# Shaping a minibinder for a DUF3775 protein

A lone tryptophan is the only aromatic residue at this largely helical site on a DUF3775 domain-containing protein from Alphaproteobacteria. Every structure and binding effect described here is a model's prediction, not an experimental finding.

Target sequence: MAETLQETEGDLSRDEITQEIESMNDEQKDALVALFWIGRGDAEPAEWEATKALARQQHDGLVSRYLLGQPEVGEFLTEGLERMLEFGVD

Starting binder: SEERIAKALKEFLESMSPDELEEWKRIIRVILIILGYQLGSTSPEEAKGFVRAILEEVEEKLEERSS

Here is the predicted structure of the unmutated complex.
Amino acid sequence: MAETLQETEGDLSRDEITQEIESMNDEQKDALVALFWIGRGDAEPAEWEATKALARQQHDGLVSRYLLGQPEVGEFLTEGLERMLEFGVD
Amino acid sequence: SEERIAKALKEFLESMSPDELEEWKRIIRVILIILGYQLGSTSPEEAKGFVRAILEEVEEKLEERSS
């Protein structure tokens, strides 16, 4: 598991990212978590709505803390976005 | 590849209402900022430049469709 940036970071960059995530509404936060899971391979793009519903159900705390605590979160978010764009979600 | 992603992003965003478009613009921005933060562990200035360039390209495409 990659653990470099999230484990050791306590600077202003982490705070800025936290603020960006926490300023999102709940639907955007659910989408962000769903993209992460799809990018990690835990869900498929065809399950988009169900994956967002699961994110809402399972995460009622700080989405930023959850995501920034995950290894390779940026890589998985990017892959999830790519998979959704390739799938053609309307 | 970046060109394939840009094409898919444009088609995806063109199918959205203006409110949905603004919502997805925010999500994409956050994803790119997180990616730049992770890449910035070796070169913060290069990471910021990379993120800025991609965000500007995404914003130009979004403005073409945001009416």
């Amino acid at each position: 598991m990659a653990e470099t940036l999230q484990e050791t970071e306590g600077d202003l960059s982490r705070d800025e990212i936290t603020q960006e995530i926490e300023s999102m509404n709940d639907e955007q936060k659910d989408a962000l978590v769903a993209l992460f899971w799809i990018g990690r391979g835990d869900a498929e793009p065809a399950e988009w709505e169900a994956t967002k519903a699961l994110a809402r159900q399972q995460h009622d705390g700080l989405v930023s803390r959850y995501l920034l605590g995950q290894p390779e979160v940026g890589e998985f978010l990017t892959e999830g976005l790519e998979r959704m764009l390739e799938f053609g979600v309307d | 590849s970046e060109e394939r992603i840009a094409k898919a992003l444009k088609e995806f965003l063109e199918s959205m209402s203006p409110d949905e478009l603004e919502e997805w613009k925010r999500i994409i921005r956050v994803i790119l900022i997180i990616l730049g933060y992770q890449l910035g562990s070796t070169s913060p200035e290069e990471a910021k430049g990379f993120v800025r360039a991609i965000l500007e390209e995404v914003e130009e495409k979004l403005e073409e469709r945001s009416s």

The 67-residue binder begins without a reliable docked position. Each step makes substitutions in the running best and is compared with it.

## Step 1: F to L at position 12, I to D at 31, Q to S at 38

These positions lie in the binder's helix 1, helix 2 and a loop, with no dependable contacts yet. Is this variant predicted to bind more strongly?

Prediction: No, it appears weaker and is dropped. Its placement remains uncertain, and no single substitution can be blamed.

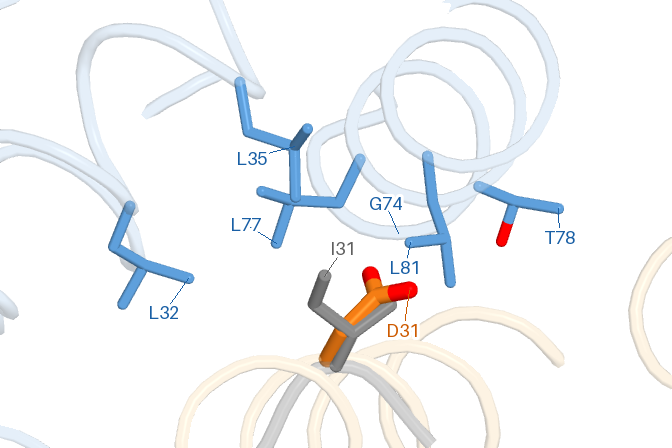
I to D at position 31 near target L32, L35 and L77, with the old side chain gray, the new one orange and target residues blue. The close-ups each come from a single predicted structure, whose polar contacts are dashed; the text follows the consensus of the predictions, so the two can differ.

## Step 2: I to L at position 28

Binder I28, in helix 2, has no established partner. Does leucine leave predicted binding increased, decreased or unchanged?

Prediction: Greatly increased, making this the running best. The binder now docks convincingly, with L28 against target L81. Leucine branches farther from the backbone than isoleucine, which may suit both the helix and this nonpolar contact.

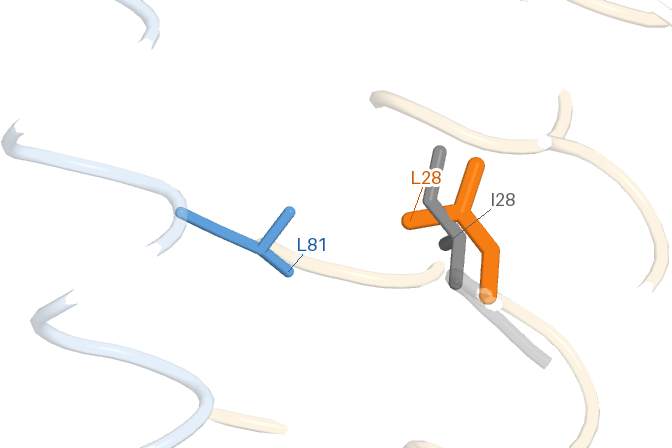
I to L at position 28, with target L81.

## Step 3: F to L at position 50

Binder F50, in helix 3, covers target T78, L81, E82 and L85. How does modelled binding shift, if at all, with leucine?

Prediction: It hardly shifts, so F50 stays. L50 retains only E82, suggesting that the ring's broad coverage is dispensable.

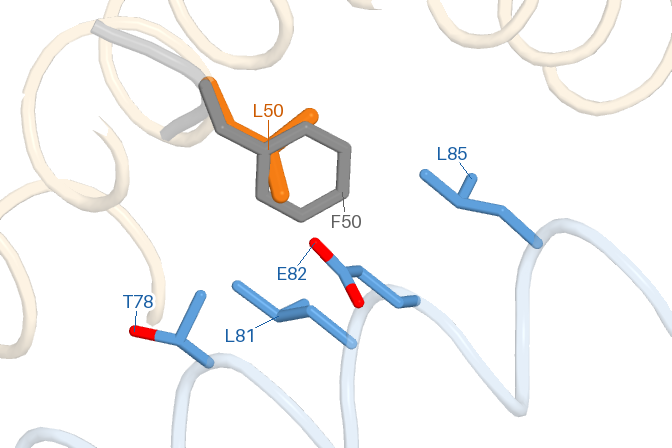
F to L at position 50, with target T78, L81, E82 and L85.

## Step 4: V to I at position 30

Binder V30, in helix 2, rests on target M24. Is the target expected to be bound less tightly with isoleucine?

Prediction: No, about equally tightly, and valine stays. I30 also reaches target E20 and I21, so an extra carbon seems to fit without adding much.

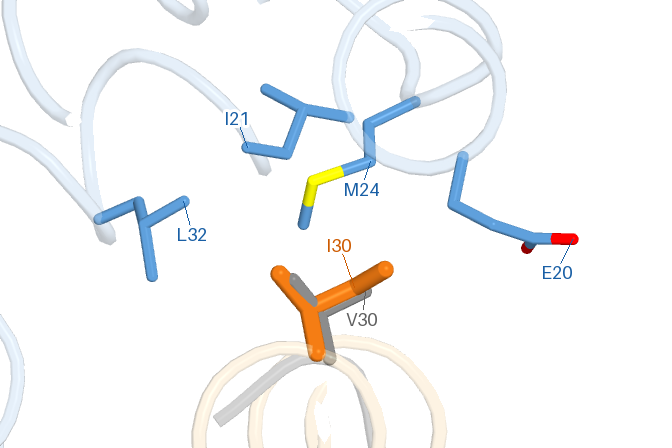
V to I at position 30, with target E20, I21 and M24.

## Step 5: F to Y at position 50

This adds a hydroxyl to the binder ring lying over target T78, L81, E82 and L85. Is binding predicted to strengthen?

Prediction: No, it appears comparable, and F50 remains. Y50 keeps T78 and E82 but leaves both leucines, again suggesting a tolerant position.

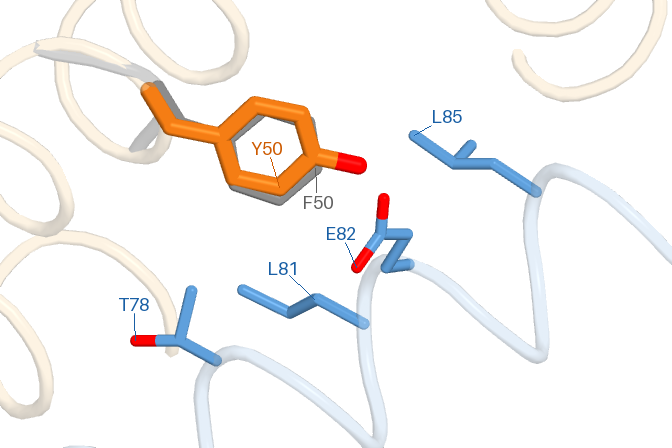
F to Y at position 50, with target T78, L81, E82 and L85.

## Step 6: V to T at position 30

Threonine matches the shape of binder V30, which touches target M24, but carries a hydroxyl. How would you classify the predicted effect on binding?

Prediction: Decreased, so valine stays. T30 touches target I21 and M24, nonpolar neighbors that probably compensate poorly for stripping water from a hydroxyl.

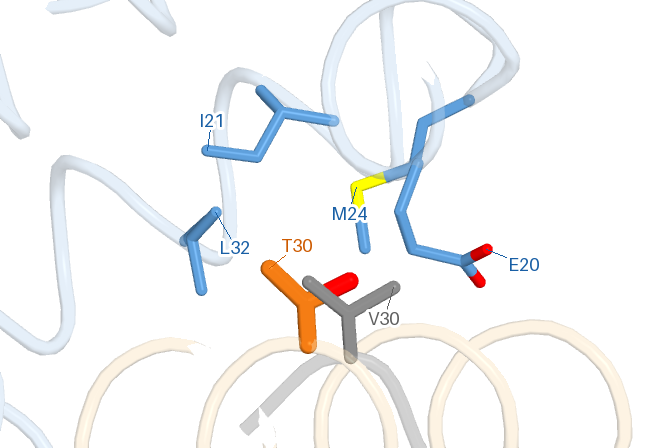
V to T at position 30, with target I21, M24 and L32.

## Step 7: Y to L at position 37

Binder Y37, late in helix 2, lies against target S13 and I17 and hydrogen-bonds to E16. Does leucine shift computed binding?

Prediction: Not appreciably, and tyrosine stays. L37 preserves the packing without the hydrogen bond, which therefore seems to contribute little.

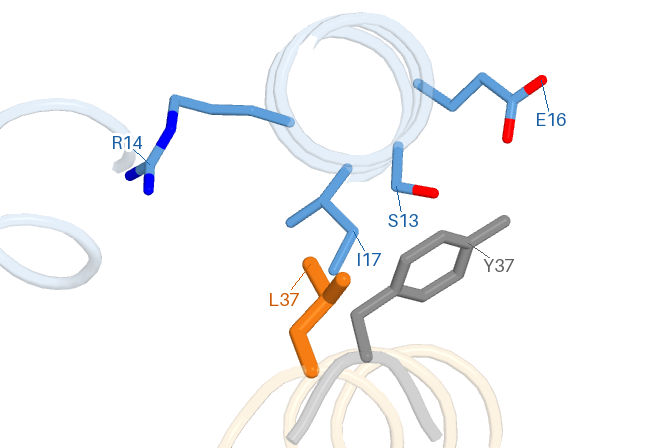
Y to L at position 37, with target S13, E16 and I17.

## Step 8: L to A at position 9

Binder L9, in helix 1, presses against target L85. Will alanine loosen the predicted hold?

Prediction: No, it tightens greatly, giving a new running best. A9 only grazes L85, but binder F12 gains target M84 and binder I27 gains target A31. Removing bulk may let the neighboring side chains settle closer.

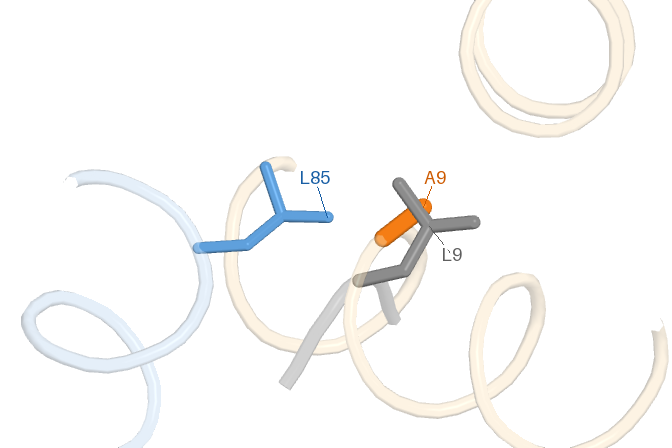
L to A at position 9, with target L85.

## Step 9: F to L at position 12, I to V at 27, V to I at 30

Binder F12 touches target M84 and L85. In helix 2, I27 touches target Q28 and A31, and V30 touches M24. Is the combination predicted to bind more strongly?

Prediction: No, it appears weaker and is discarded. L12 scarcely reaches L85, V27 trades A31 for M24, and I30 adds target E20, I21 and L32. This step cannot separate their effects.

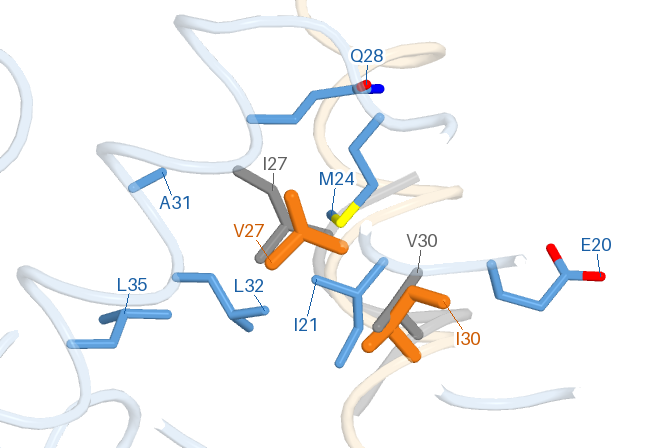
I to V at position 27 and V to I at 30, with target I21, M24, Q28, A31 and L32.

## Step 10: F to L at position 12

Now only the binder ring against target M84 and L85 changes. Is modelled binding increased, decreased or unchanged?

Prediction: Decreased, so F12 stays. L12 loses M84 and only brushes L85, while binder W24 leaves target L81 and binder I27 leaves A31. The ring's reach probably steadies the surrounding packing, and its loss could account for step 9.

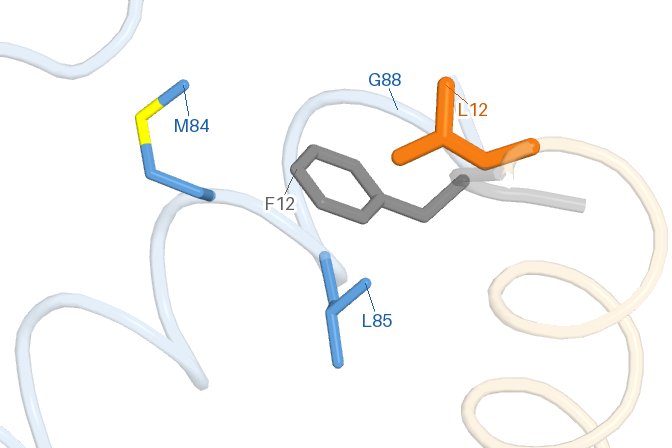
F to L at position 12, with target M84, L85 and G88.

## Step 11: S to E at position 41

Binder S41, in the loop after helix 2, just grazes target E75. Which way, if any, does glutamate move predicted binding?

Prediction: Downward, and serine stays. E41 finds no lasting partner. Repulsion from the acidic target is plausible, though the contacts do not establish it.

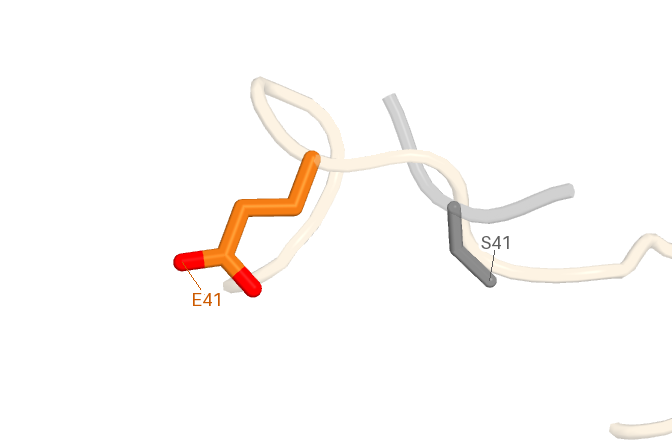
S to E at position 41, with the old binder overlaid on the new pose and no target residue close enough to draw.

## Step 12: L to R at position 39

Binder L39, in the same loop, has no persistent target contact. Is the target expected to be held less tightly with arginine?

Prediction: No, about equally tightly, so leucine remains. R39 skims target E9, and binder T42 gains a backbone hydrogen bond to target E75. Such a glancing encounter between opposite charges probably offers little.

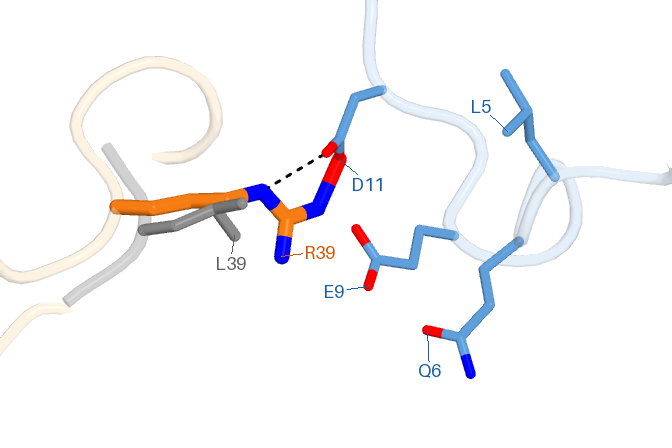
L to R at position 39, with target L5, Q6, E9 and D11.

## Step 13: V to W at position 30

A double ring replaces the binder valine beside target M24. Is this variant predicted to bind more strongly?

Prediction: No, it appears far weaker and is dropped. W30 contacts target E20, I21 and M24, while binder R26 loses its bonds to target E20 and S23. Isoleucine reached the same three residues harmlessly, so tryptophan is probably too bulky.

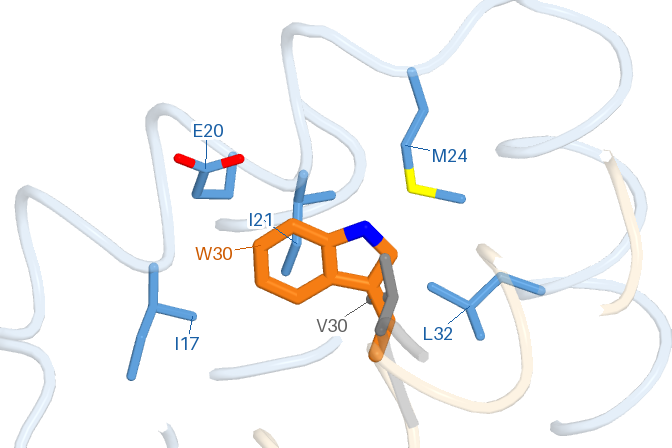
V to W at position 30, with target E20, I21, M24 and L32.

## Step 14: L to R at position 28

Binder L28 sits against target L81. How would you classify arginine's effect on computed binding?

Prediction: Sharply decreased, so leucine stays. The binder no longer docks reliably, presumably because a long, charged side chain suits this nonpolar spot poorly.

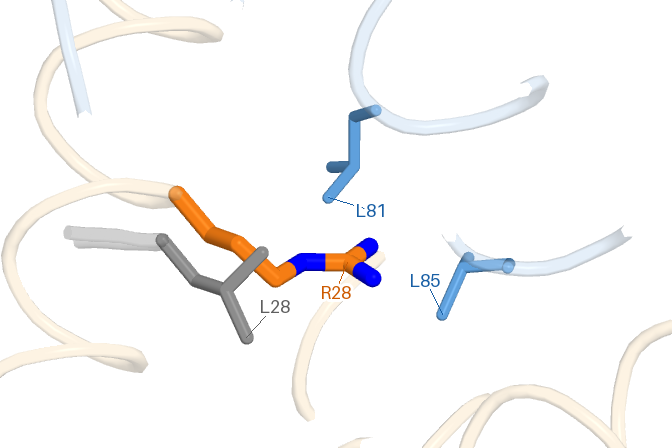
L to R at position 28, with target L81 and L85.

## Step 15: R to T at position 26

Binder R26, in helix 2, forms a salt bridge with target E20, hydrogen-bonds to its backbone and to S23, and touches Q28. How does predicted binding shift with threonine?

Prediction: It barely moves, and arginine stays. T26 lies against target M24 and Q28 without those bonds. They seem replaceable, so their loss alone is unlikely to explain step 13.

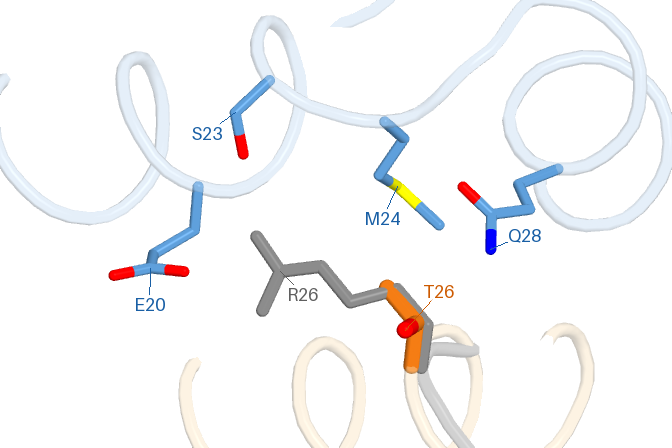
R to T at position 26, with target E20, S23, M24 and Q28.

## Step 16: F to L at position 12, Y to A at 37, L to P at 39

Binder F12 contacts target M84 and L85, Y37 contacts target S13, E16 and I17, and L39 has no regular partner. Will the modelled hold loosen?

Prediction: Yes, and the variant is discarded. L12 hardly meets L85, A37 keeps only I17, and P39 finds no steady contact. The position 12 substitution is unfavorable by itself, leaving the other two unresolved.

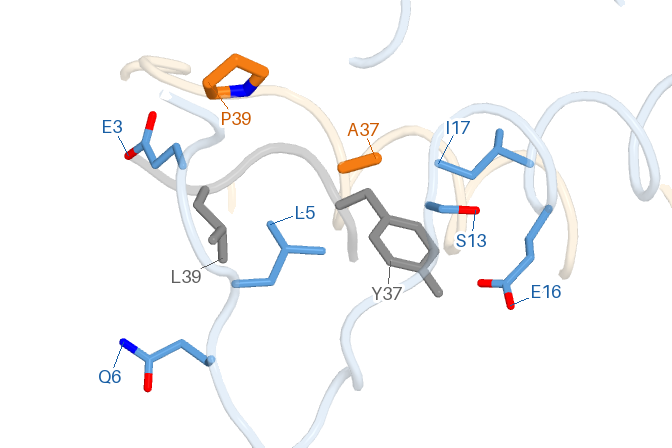
Y to A at position 37 and L to P at 39, with target S13, E16 and I17.

## Step 17: A to M at position 8, E to T at 23, A to K at 47

Binder A8, in helix 1, touches target L85. E23, in helix 2, touches target Q28 and sits near the like-charged E27. A47, in helix 3, touches target T78. Is the combination predicted to bind more strongly?

Prediction: Yes, it appears stronger and becomes the running best. M8 spans target L85, E86 and V89. T23 keeps Q28 without the opposing negative charge, and K47 keeps T78 while forming a salt bridge with target E75. Each could help, but none is tested alone.

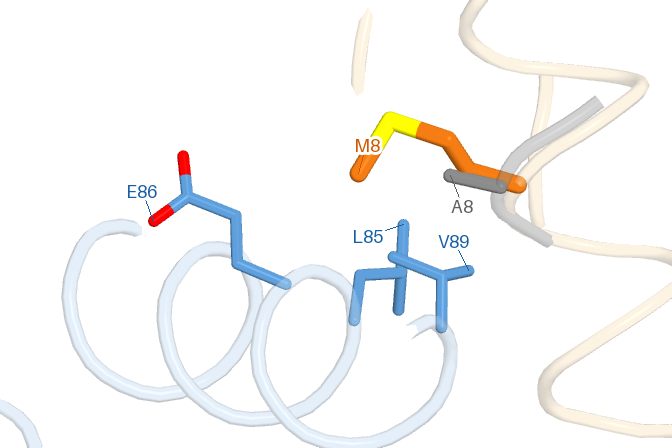
A to M at position 8, with target L85, E86 and V89.

## Step 18: T to Y at position 23

Binder T23 rests against target Q28. Does tyrosine leave predicted binding increased, decreased or unchanged?

Prediction: Decreased, so threonine stays. Y23 touches target E27 and Q28, with a backbone hydrogen bond to Q28. However, binder W24 loses target M84, and binder I27 loses A31 and L32. The ring may displace that nonpolar packing.

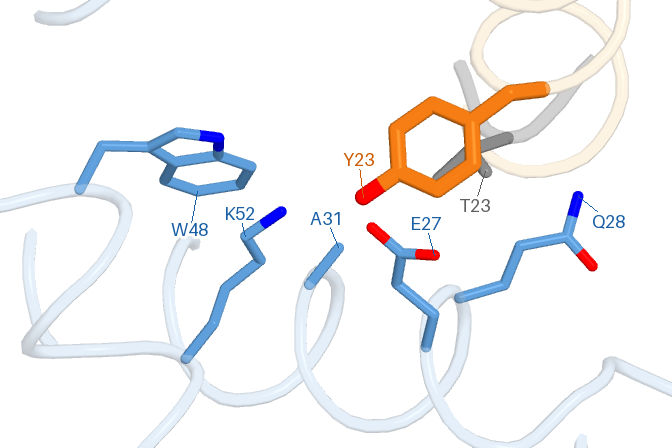
T to Y at position 23, with target E27, Q28 and A31.

## The final design

The overall best comes from step 17 and carries M8, A9, T23, L28 and K47. It has a confidently modelled interface and is predicted to bind far better than the start.

Final binder: SEERIAKMAKEFLESMSPDELETWKRILRVILIILGYQLGSTSPEEKKGFVRAILEEVEEKLEERSS

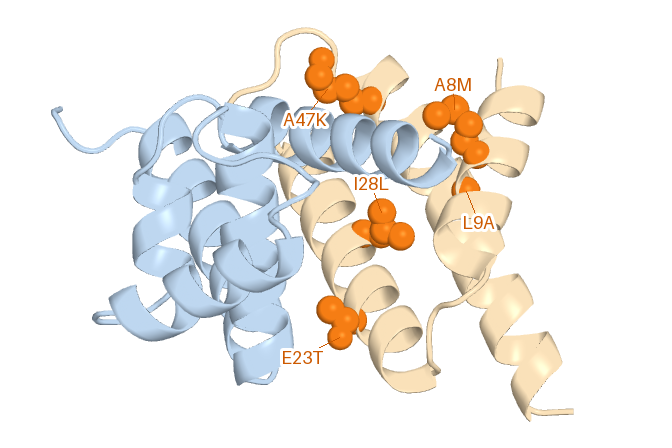
The final complex, with the target pale blue, the binder pale orange and side chains that differ from the start as orange spheres.

## What this target wants

The predictions favor a nonpolar core with carefully sized side chains. Binder position 28 does best with leucine against target L81, position 12 with phenylalanine against target M84 and L85, and position 9 with a small alanine. Position 30 suits valine or isoleucine near target I21. Binder W24 also packs against target L35, W48, L81 and M84, though it is never varied.

Around that core, the predictions favor M8, T23 and K47 as a group, offering more packing, one less acidic residue and a partner for target E75. Binder positions 26, 37, 39 and 50 tolerate the single substitutions tried.

The models argue against isoleucine or arginine at binder position 28, leucine at 9 or 12, threonine or tryptophan at 30, glutamate at 41 and tyrosine at 23. Extra contacts alone do not promise stronger predicted binding, especially when they disturb the core.